Mutating a minibinder against a Thermosporothrix DinB-like protein

An arginine stands among the hydrophobic side chains of one helix in the target, a DinB-like domain-containing protein from Thermosporothrix. A 92-residue minibinder was modelled against this surface. The structures and binding effects described here may be plausible, but all were computed and none measured.

Target: MDSRNILYPTIKRNTGVILQQTDTLKNEDSFLQPPVRGNCMNWILGHILCFRERMLFILGNTQLALPETTRTLYTRDSEPITRYDPQLPTLEQLLSELKRAQALLKESLQAATPELLTQEVNGDTVLSLLHQMVWHETYHVGQLELLRQLAGTNDKVI

Starting binder: GKKEYETRVVKAVVRNPDGTSSEAEIIVLVNLDDGEVEVVMVVPGVKPKPGATVDFEVDGRKFRAEILSVEPIDPSDDSYVFLDVKVTPLDN

That arginine, the target's R54, initially formed a salt bridge with binder E71. Binder F82 lay against it and the target's F51, I58 and M133, while binder strands reached the target loop carrying V121, N122 and D124. Each variant was compared with the baseline, the best binder up to that point. All mutations were in the binder.

V40D/Y80F/F82I was predicted to impair binding severely, and no reliable pose emerged. V40D put a charge where valine had met the target's F57, Y80F removed the hydroxyl from a residue hydrogen-bonded to target V121 and D124, and F82I took the ring out of the hydrophobic patch. Any of these could have been costly.

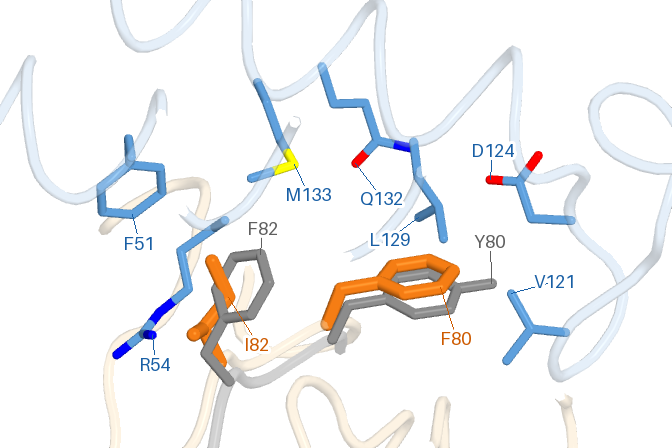
Y80F and F82I, old side chains gray and new ones orange, with target residues including F51, R54, D124 and M133 in blue. The close-ups each come from a single predicted structure, whose polar contacts are dashed; the description keeps to bonds found in a majority of the models.

For I27T/V43I/P72K/Y80S, the predicted effect was strongly negative, again without a dependable pose. I27 had touched the target's V121, P72 its R76 and Y80 its L129; V43 had no lasting contact. Smaller polar side chains at 27 and 80 may have given up packing, and K72 may have repelled the arginine.

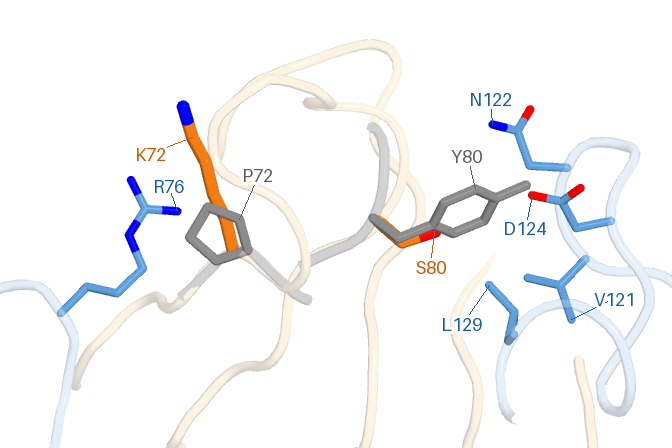
Y80S and P72K with target R76, V121, D124 and L129.

E71K/P72L/P75A was predicted to impair binding. Reversing the charge at 71 cost the salt bridge to target R54 and the hydrogen bond to the backbone of target R76, leaving only contact with target T75. L72 and A75 merely grazed the surface where the prolines had packed. Lysine seemed a poor neighbor for those arginines, though its effect was not isolated.

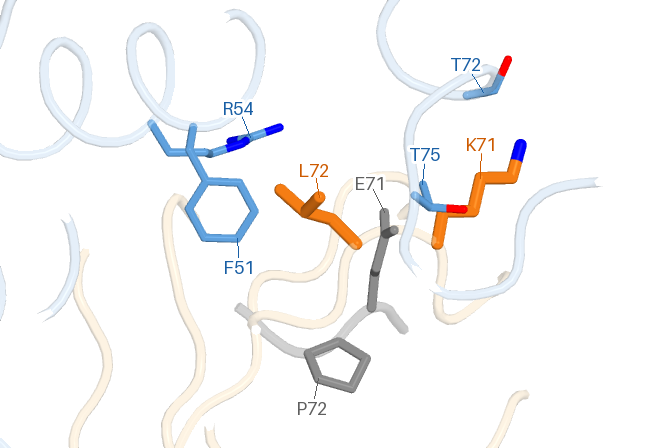
E71K and P72L with target F51, R54 and T75, the old binder overlaid on the new pose.

Y5K/Y80K was predicted to improve binding and became the baseline. On strand 6, K80 traded tyrosine's hydrogen bonds for a salt bridge to target D124, while still lying against target L129. A hydrocarbon stem with a charged tip plausibly suited that pair. K5 kept the contact with target T62, and binder V43 gained a backbone hydrogen bond to target N122, although E71 lost its salt bridge.

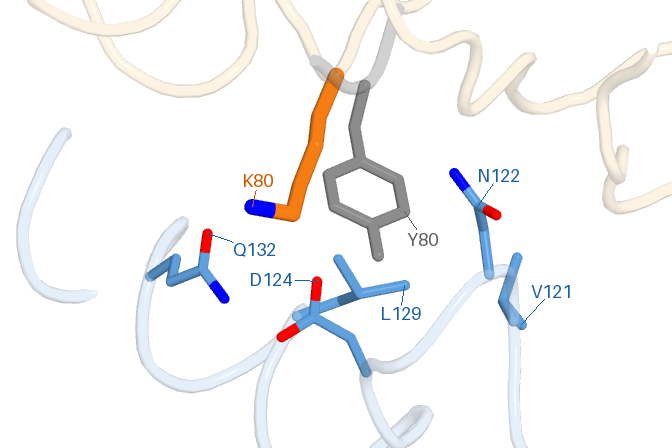
Y80K with target V121, D124, L129 and Q132.

The predicted effect of T7S/E25V/L29K/K80R was sharply negative. S7 lost threonine's hydrogen bond to the backbone of target I58, V25 lost glutamate's to target N122, and K29 left target F57. R80 kept the salt bridge but not the packing on target L129 and Q132, suggesting that charge alone could not sustain the interface.

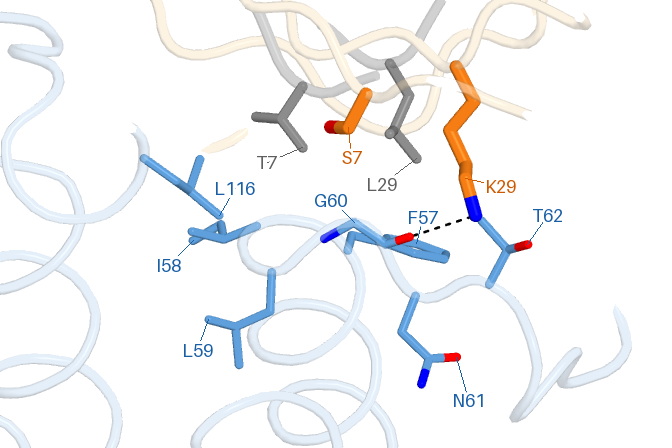
T7S and L29K with target F57, I58, G60, T62 and L116.

E25P/L29F/I73V was predicted to weaken binding greatly and gave no trustworthy pose. Proline could have disrupted strand 2 where E25 had bonded to the target's N122. Phenylalanine added bulk beside target F57, and valine shortened a side chain that had reached target M133.

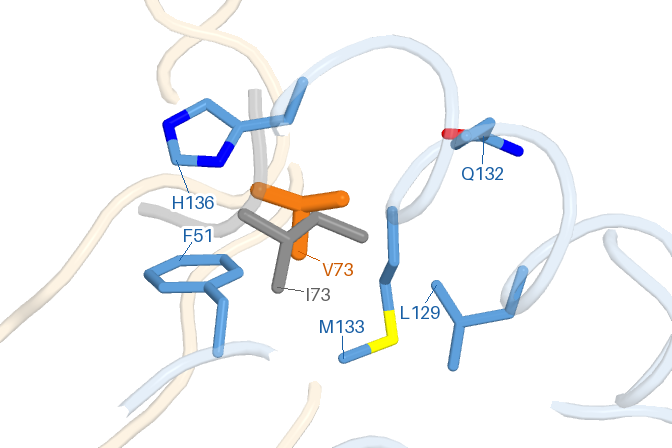
I73V with target F51, L129, M133 and H136.

With K5E/V43G, the predicted effect was heavily negative. E5 added a hydrogen bond to target T62, but G43 gave up valine's packing on target V121 and N122 and its backbone hydrogen bond to the latter. Binder E25 and P44 gained contacts with that asparagine, so the contacts did not readily explain so large a drop.

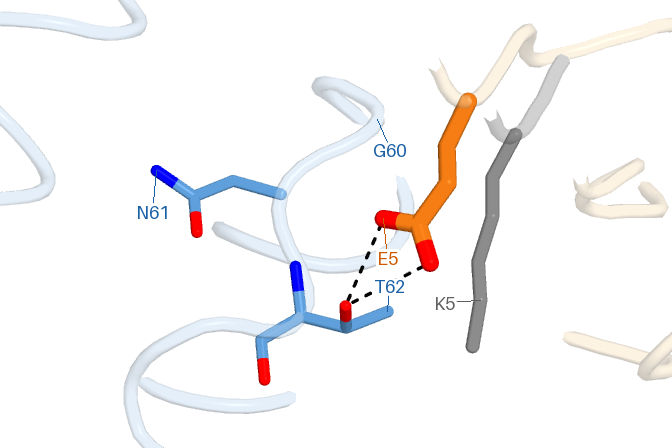
K5E with target G60, N61 and T62.

E25K/V43M/I73L/K80Y was predicted to impair binding. The returning tyrosine recovered its hydrogen bonds at the expense of the salt bridge to target D124. K25 and M43 held target N122 through their backbones but no longer packed on its loop, and L73 exchanged target Q132 for F51. The result was consistent with a preference for lysine at 80, without proving one.

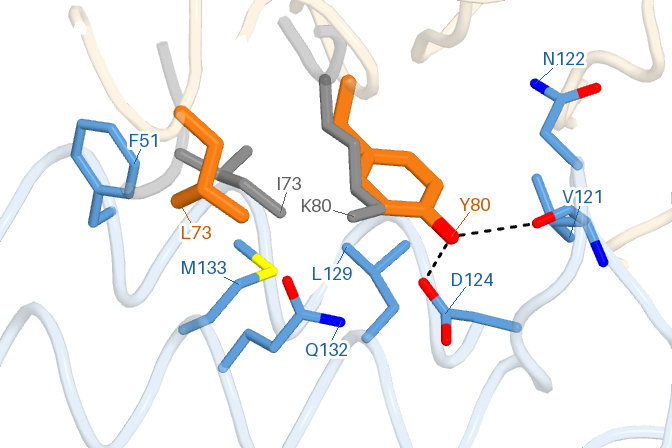
I73L and K80Y with target F51, D124, L129 and M133.

V9N/E71W/I73T had a large negative predicted effect, with no credible pose. Polar residues replaced V9, which had packed on the target's Q119 and V121, and I73, which had packed on its M133. Tryptophan also removed the acid near target R76 and may have crowded the site.

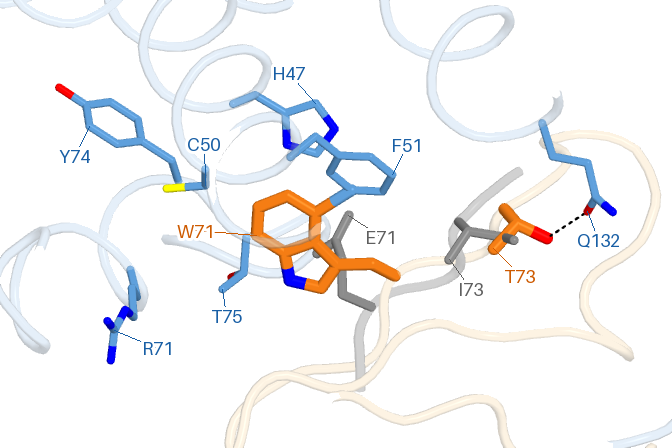
E71W and I73T with target H47, F51, T75 and Q132.

E25Q/D78E left predicted binding about the same. Q25 still touched target V121 and hydrogen-bonded to the backbone of target N122, and E78 preserved a salt bridge with target R76. Position 25 apparently did not need a charge. The baseline stood.

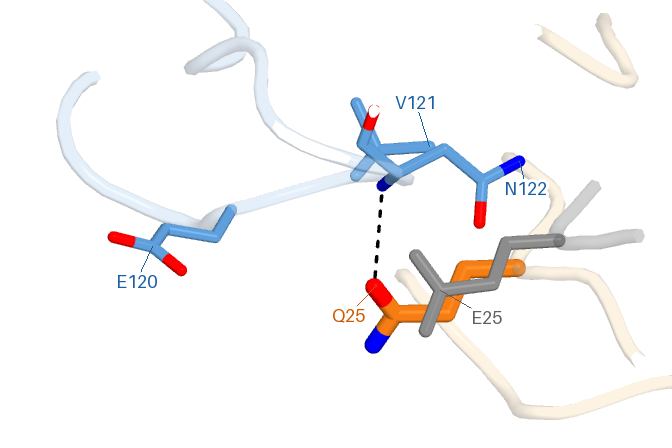
E25Q with target E120, V121 and N122.

K5E/E38Q/V43G/K47P was predicted to improve binding, and all four mutations were carried forward. P47 removed a positive charge near the target's R76, while Q38 only brushed its F57. E5 hydrogen-bonded to target T62, and this time G43 kept the backbone bond to target N122. Since K5E/V43G alone had fared much worse on the same baseline, the difference lay with E38Q, K47P or both. Relief of charge repulsion was one plausible reason.

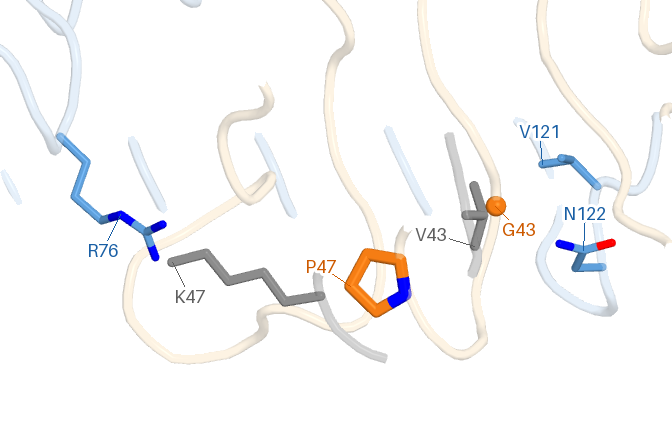
V43G and K47P with target R76, V121 and N122.

For A24T/P72M/F82W, the predicted effect was negative. T24 gained a hydrogen bond to target N122, but M72 loosened proline's contact with target R76. W82 kept the target's R54, I58 and M133 while losing its F51, as did binder E71. The larger ring may have fitted the patch less well.

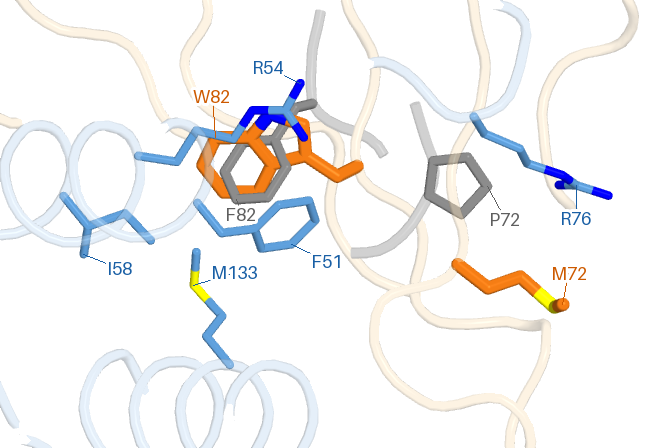
F82W and P72M with target F51, R54, I58, R76 and M133.

P44A/D74N/L83V was predicted to improve binding and became the baseline. The mutated positions offered little explanation: A44 only skimmed target N122, N74 lost aspartate's contacts with target Q132, W135 and H136, and position 83 stayed out of contact. A shift in pose may have mattered more, as binder I27 reached target I58, E71 packed on target R54, and S79 hydrogen-bonded to target N122.

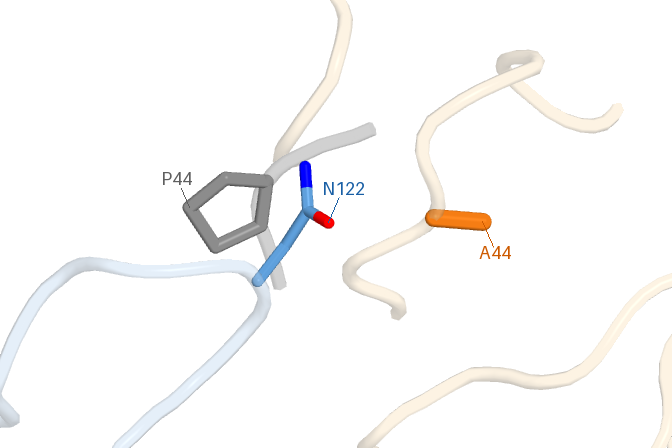
P44A with target N122, the old binder overlaid on the new pose.

The predicted effect of E5Y/M41A/A44S/G45D was roughly neutral, and the variant was not kept. Y5 packed on target T62 without glutamate's hydrogen bond, suggesting that bond was dispensable. A41 lost only faint contacts, and positions 44 and 45 stayed at the fringe of target N122.

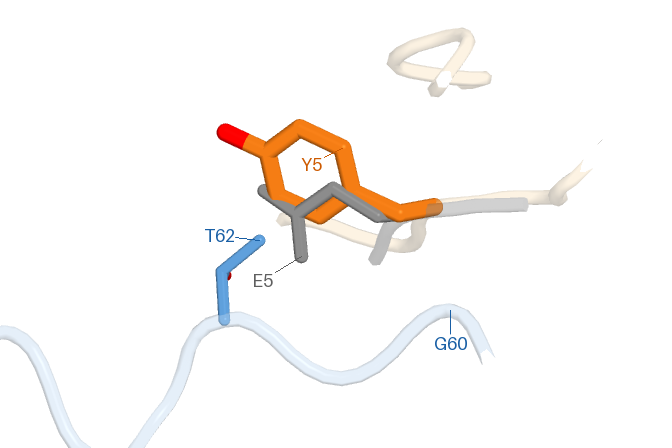
E5Y with target G60 and T62.

N16K/E25Q/V40I made little difference to predicted binding, leaving the baseline in place. Position 16 stayed off the interface, Q25 again matched glutamate's hydrogen bond to the backbone of target N122, and I40 packed on target F57 as valine had.

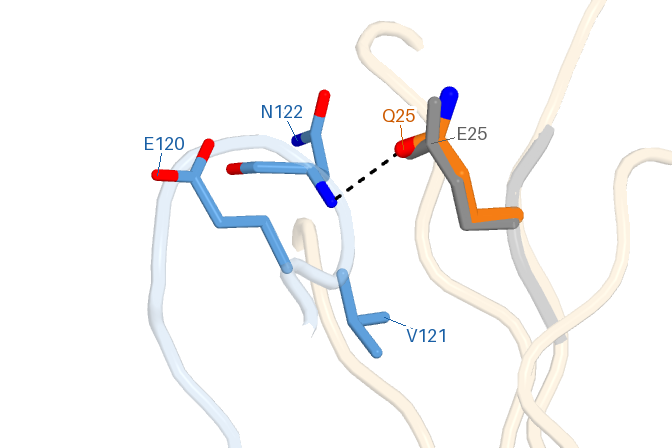
E25Q with target E120, V121 and N122.

The best design overall carried Y5E/E38Q/V43G/P44A/K47P/D74N/Y80K/L83V. It had a confidently modelled interface and was predicted to bind far better than the starting binder.

Final binder: GKKEEETRVVKAVVRNPDGTSSEAEIIVLVNLDDGEVQVVMVGAGVPPKPGATVDFEVDGRKFRAEILSVEPINPSDDSKVFVDVKVTPLDN

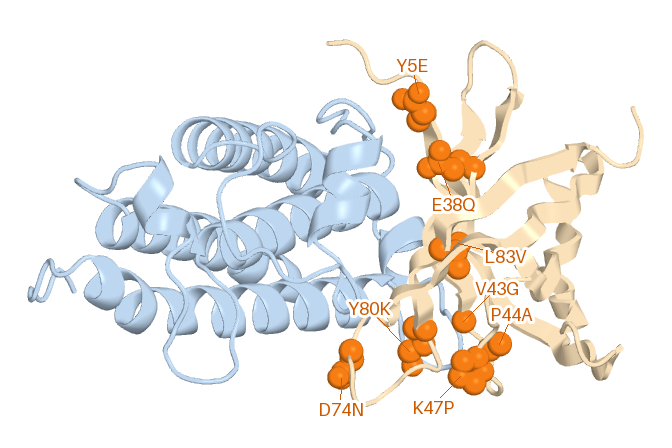
The final complex, with the target pale blue, the binder pale orange and side chains that differ from the start as orange spheres.

The predictions favored a hydrophobic center with polar partners around it, although grouped mutations left individual contributions uncertain. Binder F82 covered the target's F51, R54, I58 and M133, with I73 against target L129 and M133. Aliphatic side chains at binder positions 27, 29 and 40 covered target F57, I58 and V121, and isoleucine was tolerated at 40. Around these, the favored binder residues were lysine at 80 for target D124 and L129, glutamate at 71 for target R54, threonine at 7 for the backbone around target I58, and glutamate or glutamine at 25 for the backbone of target N122. Binder positions 5 and 44 appeared more permissive.

The predictions argued against resizing F82 or I73, replacing hydrophobic contacts with polar side chains, and placing lysine near the target's R54 or R76. Glycine at 43 was favored only alongside E38Q/K47P. Like charges remained close together at binder D77 and target D124, and at binder D84 and target E68, and neither binder position was varied.